Designing an antibody Fv against the FtsQ POTRA domain

The target is the POTRA domain of cell division protein FtsQ from Coxiella burnetii: LPFRQIKITVSSDHIKMAELKDIVVHHIQGGFFSFNASALQTALMSLPWVHDVSVRRIWPNELEIQVEEQ

The starting Fv, with heavy (H:) and light (L:) chains each numbered sequentially: VH: EVKLVESGGGLVKPGGSLKLSCAASGFTFSKYAMSWVRQTPEKRLEWVATIFRRGYPAYSLDSVKGRFTFFRDNARNTLYLQMSSLRSEDTAMYFCSRERDADDTSYWGQGTLVTVSS VL: DVLMTQTPLSLPVGLGDQASISCRSSQSGLQNTVKNNLEWYLQKPGQSPKLLIYKVSNRASGVPDRFSGSGSGTDFTLKISRVEAEDLGVYYCFQDQGLLYTFGGGTKLEIK

A model of the two together, with the target as the first chain:
Amino acid sequence: LPFRQIKITVSSDHIKMAELKDIVVHHIQGGFFSFNASALQTALMSLPWVHDVSVRRIWPNELEIQVEEQ
Amino acid sequence: EVKLVESGGGLVKPGGSLKLSCAASGFTFSKYAMSWVRQTPEKRLEWVATIFRRGYPAYSLDSVKGRFTFFRDNARNTLYLQMSSLRSEDTAMYFCSRERDADDTSYWGQGTLVTVSS
Amino acid sequence: DVLMTQTPLSLPVGLGDQASISCRSSQSGLQNTVKNNLEWYLQKPGQSPKLLIYKVSNRASGVPDRFSGSGSGTDFTLKISRVEAEDLGVYYCFQDQGLLYTFGGGTKLEIK
């Protein structure tokens, strides 16, 4: 079941949106049921300036991602 | 100089197929996300999809899912759009666009026209 | 499911007049995306769209200072302080919604 909507909220301009989006797209390829939220969170935490990441699946095909600096 | 040249447009009947190409030069193609954007005869702009550096698409336009396939050949600096099951609503000028990143300018080709008509 | 609504759809102005174009998002940028990610594009006749304004108010390369952008939340405005003939075309607002992108419906600027 592919994701229909992916919302990304980033708290600051220091975080490189191009790199962030590339990581997200890589992790969502398997769709809703095969999605590994912990793996995505871990990958995003490796980006410069990232302090905290919240990943939330919303049934049936949405994903919310919040990325905070500090 | 960034240059994007679309090709492959034409007249096709409903239900038909067409493959569009976007030849890129003047930058390191493999480092940038690339997009297809279309403009309808009514002058509405519709972002169709973005094809990220590793070849994964994100669809912005739901109506083309299952009918349009997006891919890129980083060795040939070319972005592709394979269209199938074409409908009259797919009639548009199709533009290729490169990710701006932090740049203060935009990167668009001149477009290639697709007309779906019986 | 974000809609970007532009008004007016057509804007006839005299040369040297001020022009104002409005863009409203059906969803607040404060709640769902990085704030201040609203852009404006101009498509002149026979050309592809070109970036005019990014991050609500920053002028793109080569854009004259008679163009200014403002707004926040769901409401954004583009102003042209003294319209010139070269400003003819269709203006689009645009918003990055993460992996998805949305254009407004466009405003055609016409010289009287």

All structures and outcomes here are computational predictions, not laboratory measurements.

Would H:R54G + L:T33N + L:L99Y hurt the binder's predicted grip on the target? Result: Yes, it would weaken it greatly. In the parent, the best design so far, L:Leu99 rests against the target's Ile6, Ile8, Lys21 and Val25 (target residues carry no prefix). H:Arg54 lies against His26, and L:Thr33 has no steady partner. The variant cannot be placed reliably. Tyrosine may be too bulky for the leucine's site, but the replacements cannot be judged separately.

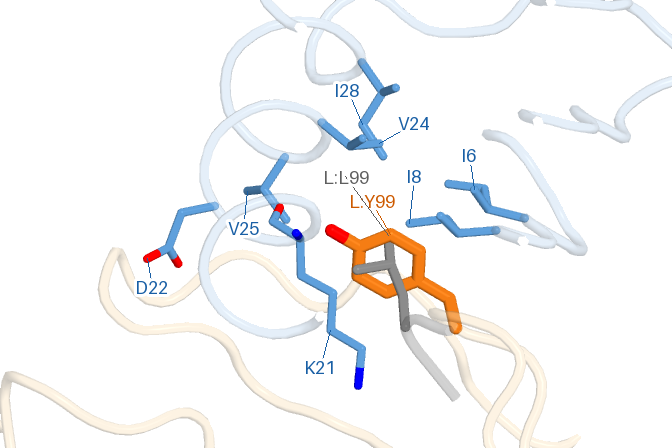
L:L99Y near Ile6, Ile8, Lys21 and Val25, with the old side chain gray, the new one orange and target residues blue. These views use one predicted model apiece and draw its polar contacts as dashes; the text follows the consensus of the predictions, so the two can differ.

If we make H:Y56G + L:N32I, do we lose predicted affinity? Result: Yes, it falls. Glycine gives up the contacts that the H:Tyr56 ring makes with Val25, His26 and Gln29. L:Ile32 finds a hydrophobic partner in Ile6, where the asparagine had none. The binder also adopts a different pose, so this is more than a simple trade of contacts.

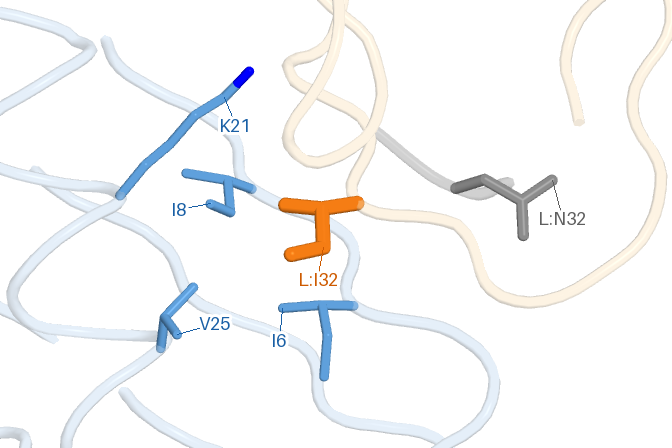
L:N32I near Ile6 and Ile8, with the old binder laid onto the new pose.

Can H:A102G + L:G29P out-bind the parent in the model? Result: Yes, it can, and it becomes the new parent. Neither position has a steady target contact before or after. Elsewhere, H:Asp101 gains contact with Lys16 and a hydrogen bond to the Met17 backbone, H:Pro57 meets His26, and the L:Asp1 salt bridge to Arg4 is lost. The effect is presumably indirect: glycine may let CDR-H3 settle differently, while proline may stiffen CDR-L1.

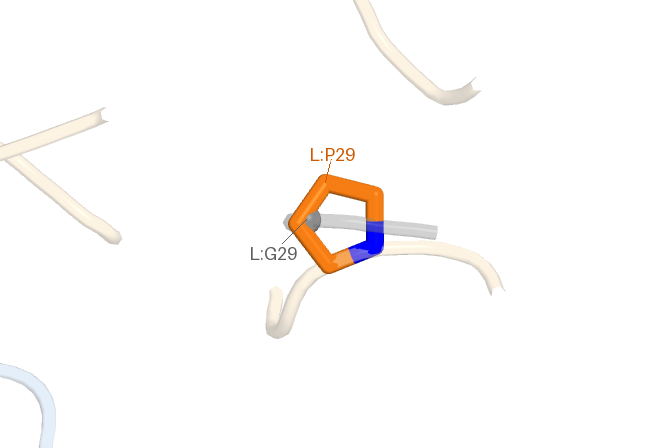
L:G29P, with the old binder laid onto the new pose and no target residue close enough to draw.

Would L:N32F + L:Q97E + L:G98W change how the binder is predicted to bind? Result: Yes, it would bind far more weakly. In the parent's CDR-L3, L:Gln97 pairs backbone to backbone with Ile8 in a target strand, and the L:Gly98 backbone hydrogen-bonds to Lys21. L:Asn32 has no steady contact. No dependable pose emerges for the variant, perhaps because tryptophan crowds a loop that lies so close to the target.

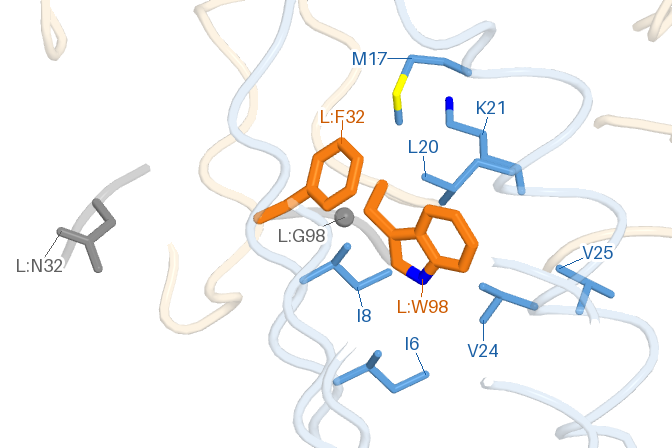
L:G98W and L:N32F near Ile6, Ile8, Met17 and Lys21.

Would H:F52H + L:T33Q + L:V34S loosen the modelled grip? Result: Yes, it would. H:Phe52 lies against Lys21, Asp22 and Val25 on the target's helix. Histidine keeps the last two and hydrogen-bonds to Asp22, but loses Lys21. L:Gln33 trades contact with Thr9 for a graze of Ser11, while L:Ser34 bonds to the Val10 backbone, where valine had no steady contact. The new hydrogen bonds apparently fail to repay the lost packing.

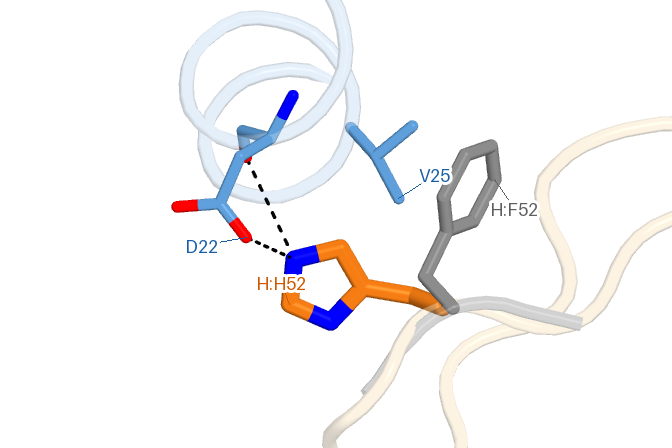
H:F52H beside Asp22 and Val25, with the old binder laid onto the new pose.

Does H:A58G + H:Y59N cost predicted affinity? Result: Yes, affinity drops. H:58 only brushes Val25 as either alanine or glycine. The larger change is next door: H:Tyr59 covers Ile6, Val25 and Ile28, whereas asparagine just skims Phe3, Arg4 and Gln5. A short polar side chain is probably a poor substitute for a ring on this hydrophobic patch.

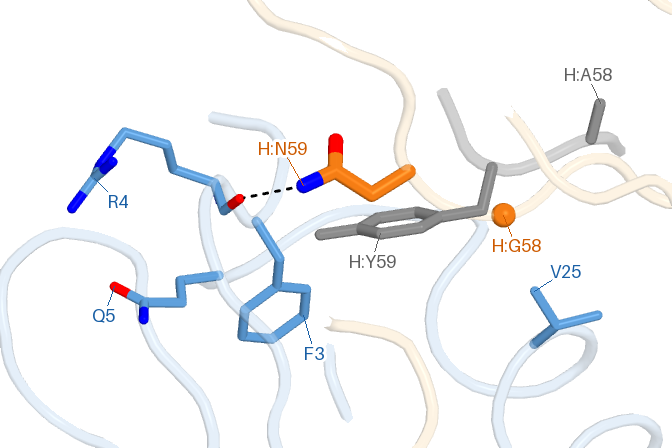
H:Y59N and H:A58G near Phe3, Arg4, Gln5 and Val25, with the old binder laid onto the new pose.

Is L:V34Q + L:Y101N expected to out-bind the parent? Result: No, it falls far short. L:34 has no steady contact in either form. L:Tyr101 hydrogen-bonds to Lys21, and asparagine, likely too short to reach, does not. H:Asp101 also loses its hold on Met17 and the Ala18 backbone, and L:Leu99 leaves Val24, so the disturbance spreads beyond the replaced residues.

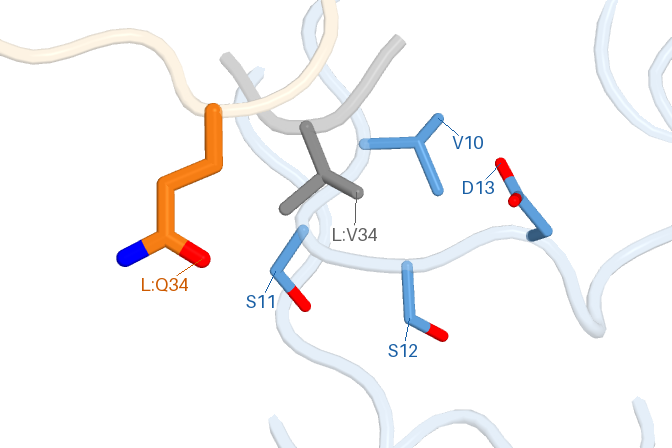
L:V34Q near Val10, Ser11, Ser12 and Asp13.

Would H:R53S + H:R54S leave modelled binding any different from the parent's? Result: Yes, it would be weaker. The arginines form salt bridges along the acidic side of the helix, H:Arg53 with Glu19 and H:Arg54 with Asp22, and the latter also bonds to His26. H:Ser54 hydrogen-bonds to Asp22, but H:Ser53 hardly reaches it, and H:Pro57 loses its helix contacts as H:Tyr56 takes them over. Long, positive side chains seem to suit this surface better.

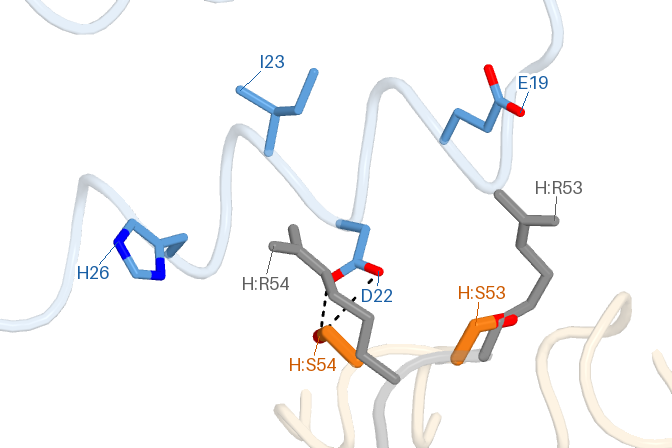
H:R54S and H:R53S near Glu19, Asp22 and His26.

Would L:G98Y + L:Y101F hurt the predicted hold on the target? Result: Yes, severely. L:Tyr98 gains contact with Ile8 and Met17 but lacks the glycine's backbone bond to Lys21. L:Phe101 keeps the ring without the hydroxyl, so its bond to Lys21 goes too. Added hydrophobic contact seems a poor exchange for two bonds to this lysine.

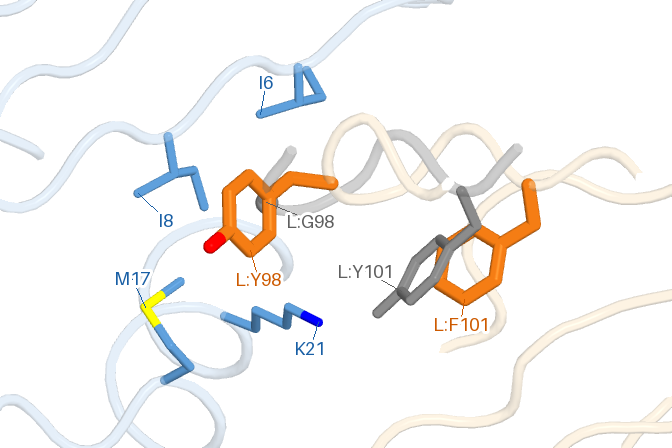
L:G98Y and L:Y101F near Ile8, Met17 and Lys21.

If we make H:F52K + H:D104Q + L:T33Q, do we lose computed affinity? Result: Yes, it falls sharply. The model finds no convincing placement for the variant. In the parent, H:Phe52 touches Lys21, H:Asp104 forms a salt bridge with Lys16, and L:Thr33 meets Thr9. Putting a positive charge beside one target lysine and removing a negative charge from beside another could both contribute.

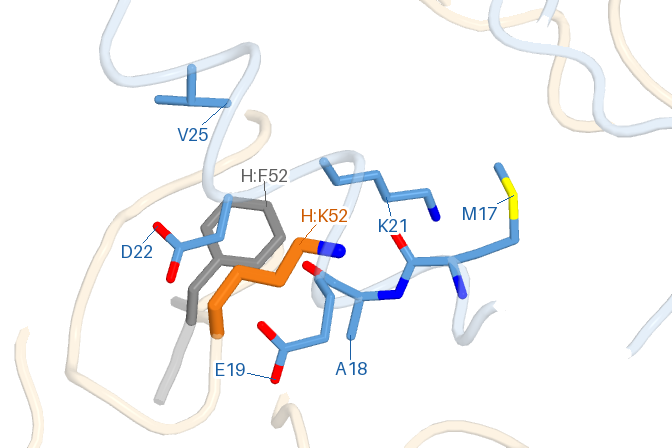
H:F52K near Lys21, Asp22 and Val25, with the variant laid onto the parent's pose.

Can H:A58R + L:L30F + L:G98D beat the parent's predicted binding? Result: No, it falls short. H:58 and L:30 make only glancing contacts before and after. Although aspartate could in principle pair with Lys21, L:Asp98 lies against Ile6 and Lys7 instead, and the backbone bond to Lys21 disappears. The pose shifts, which again suggests that this spot has little room for a side chain.

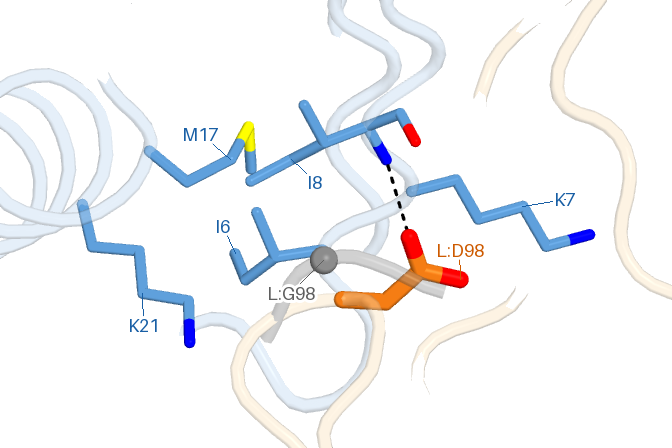
L:G98D near Ile6, Lys7 and Lys21.

Would H:Y56K + L:T33D + L:Q97L make the binder's predicted binding differ from the parent's? Result: Yes, it would be stronger, and this variant becomes the parent. L:Leu97 keeps the backbone pairing with Ile8 and adds contact with Lys7, whose long hydrocarbon stem can suit a leucine. L:Asp33 touches Thr9 as threonine did, and L:Leu30 gains Gln66. H:Tyr56 only grazes His26 in the outgoing parent, so little is lost when lysine makes no steady contact. The leucine is a plausible contributor, but it is not tested alone.

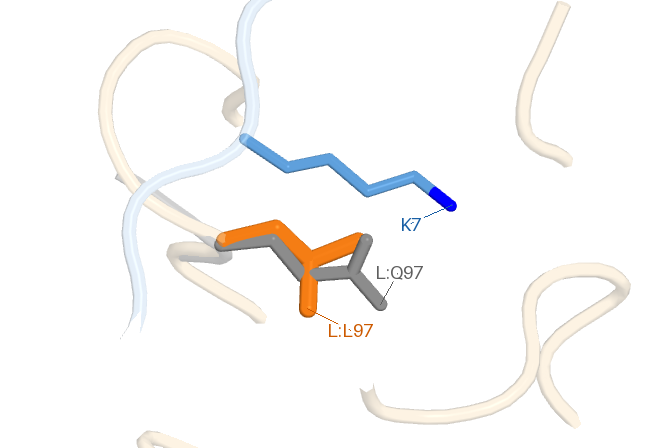
L:Q97L beside Lys7.

Would H:Y59F + L:D96F weaken the modelled grip? Result: Yes, by a wide margin. L:Phe96 cannot form the aspartate's salt bridge and scarcely meets Lys21. H:Phe59 retains Ile28 but loses Ile6 and Val25, and the L:Leu97 backbone pairing with Ile8 breaks. Leaving Lys21 without this charged partner is a likely cost, though the missing tyrosine hydroxyl may also matter.

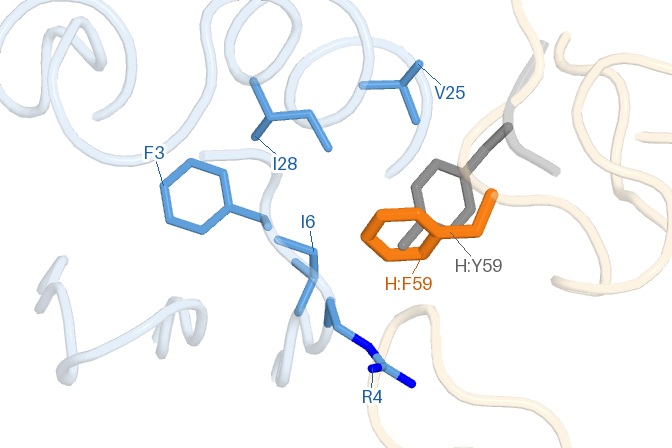
H:Y59F near Ile6, Val25 and Ile28.

With L:V34L + L:Y101E, do we lose predicted affinity? Result: Yes, a great deal. L:Val34 touches Ser11 and Ser12 in this parent, and leucine loses both. L:Glu101 swaps the tyrosine's hydrogen bond for a salt bridge to Lys21, yet H:Phe52, H:Pro57 and H:Tyr59 each lose a helix contact. Offering Lys21 a partner is evidently not enough here; the tyrosine's shape may also help seat the binder.

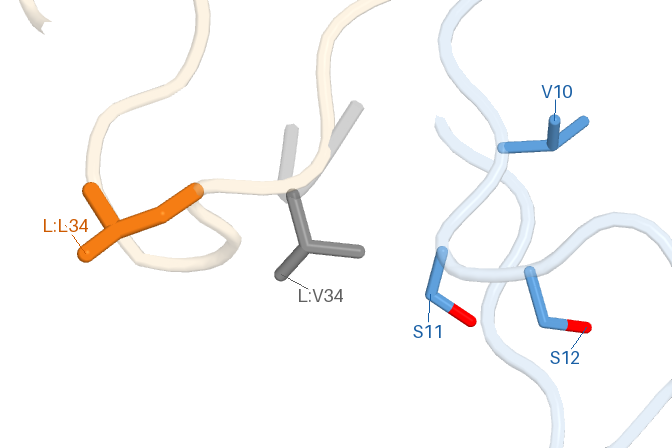
L:V34L near Val10, Ser11 and Ser12.

Can L:D33S + L:Y101V out-bind the parent in the prediction? Result: No, it falls far behind. L:Ser33 loses Thr9, and L:Val101 cannot hydrogen-bond to Lys21. Contacts along the helix rearrange, and H:Asp103 comes close to the like-charged Asp13. Every variant lacking L:Tyr101 fares much worse, which points to that tyrosine, although each carries a second replacement.

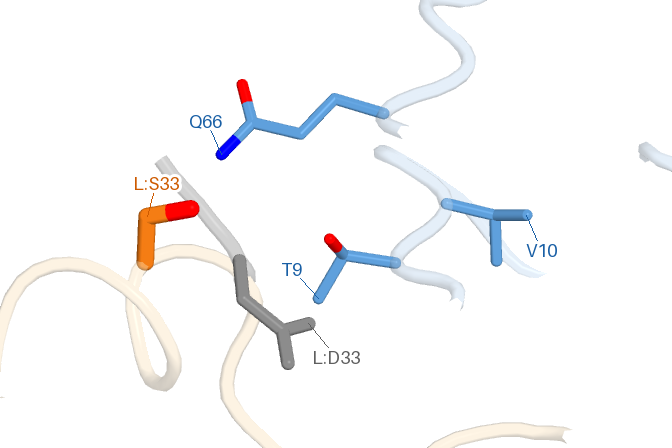
L:D33S near Thr9, Val10 and Gln66.

Would H:R53Q + L:L99Y alter predicted binding relative to the parent? Result: Yes, it would be much weaker. H:Gln53 touches Ala18 and Asp22 but gives up the salt bridge to Glu19. L:Tyr99 keeps most of the leucine's neighbors and bonds to the Lys21 backbone, yet loses Val24 and the backbone pairing with Ile6. H:Tyr59 also leaves Ile6 and Ile28. The larger ring may be wedging the surfaces apart.

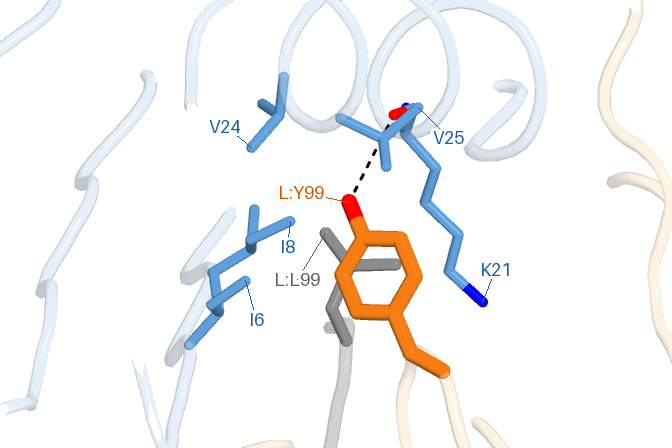
L:L99Y among Ile6, Ile8, Lys21, Val24 and Val25.

Would L:L30D + L:L99Q hurt the computed grip? Result: Yes, greatly. The parent's L:Leu30 rests on Thr9 and Gln66, while L:Leu99 fills the largely hydrophobic site lined by Ile6, Ile8, Lys21, Val24 and Val25. With both leucines made polar, no trustworthy pose remains. Glutamine is close to leucine in size, so its polarity may be the difficulty, though L:Asp30 could share the blame.

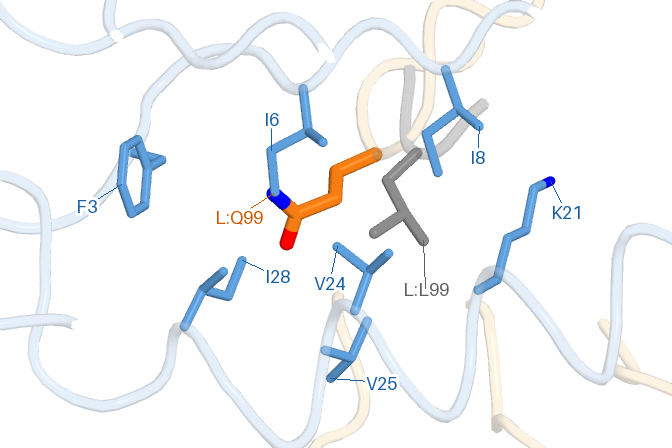
L:L99Q among Ile6, Ile8, Val24 and Val25.

The best design overall carries H:Y56K + H:A102G + L:G29P + L:T33D + L:Q97L. It is predicted to bind far better than the start, with moderate confidence in the modelled interface.

Its sequence: VH: EVKLVESGGGLVKPGGSLKLSCAASGFTFSKYAMSWVRQTPEKRLEWVATIFRRGKPAYSLDSVKGRFTFFRDNARNTLYLQMSSLRSEDTAMYFCSRERDGDDTSYWGQGTLVTVSS VL: DVLMTQTPLSLPVGLGDQASISCRSSQSPLQNDVKNNLEWYLQKPGQSPKLLIYKVSNRASGVPDRFSGSGSGTDFTLKISRVEAEDLGVYYCFQDLGLLYTFGGGTKLEIK

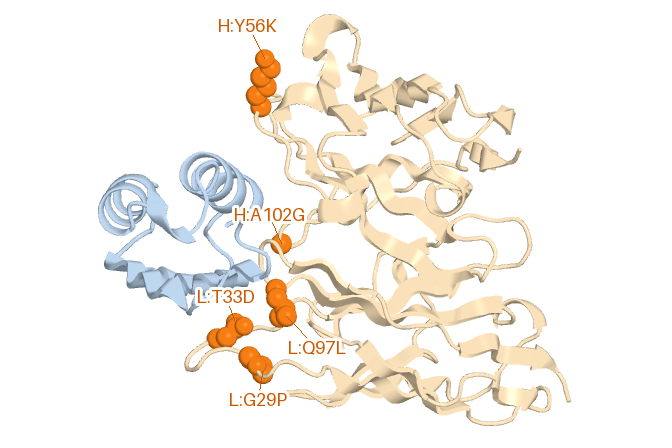
The whole final complex, with the target pale blue, the binder pale orange and the side chains that differ from the start as orange spheres.

What does this target want from a binder? Since every trial combines replacements, the lessons for single positions are inferences. The predictions favor a CDR-L3 that lies along the target's strand, pairing its backbone with Ile6 and Ile8. They favor leucine at L:97 beside Lys7, glycine at L:98, and leucine at L:99 in the hydrophobic site between strand and helix. Lys21 is best surrounded by partners: salt bridges from L:Asp96 and H:Glu99, and hydrogen bonds from L:Tyr101 and the L:Gly98 backbone.

Along the helix, the predictions favor rings at H:Phe52 and H:Tyr59, with H:Pro57 beside them, covering Val25 and its neighbors, and arginines at H:53 and H:54 facing Glu19 and Asp22. H:Asp101 holds the backbone of Met17 and Ala18, while salt bridges from H:Asp62 and L:Asp1 to Arg4, and from L:Lys55 to Asp13, complete the rim. Glycine at H:102 and proline at L:29 appear to help as a pair, without steady contacts of their own.

The predictions argue against side chains at L:98, bulky or polar residues at L:99, polar residues in place of H:Phe52 or H:Tyr59, and giving up L:Tyr101, L:Asp96 or the two arginines. In these variants, a new hydrogen bond or salt bridge does not make up for disturbing the surrounding fit.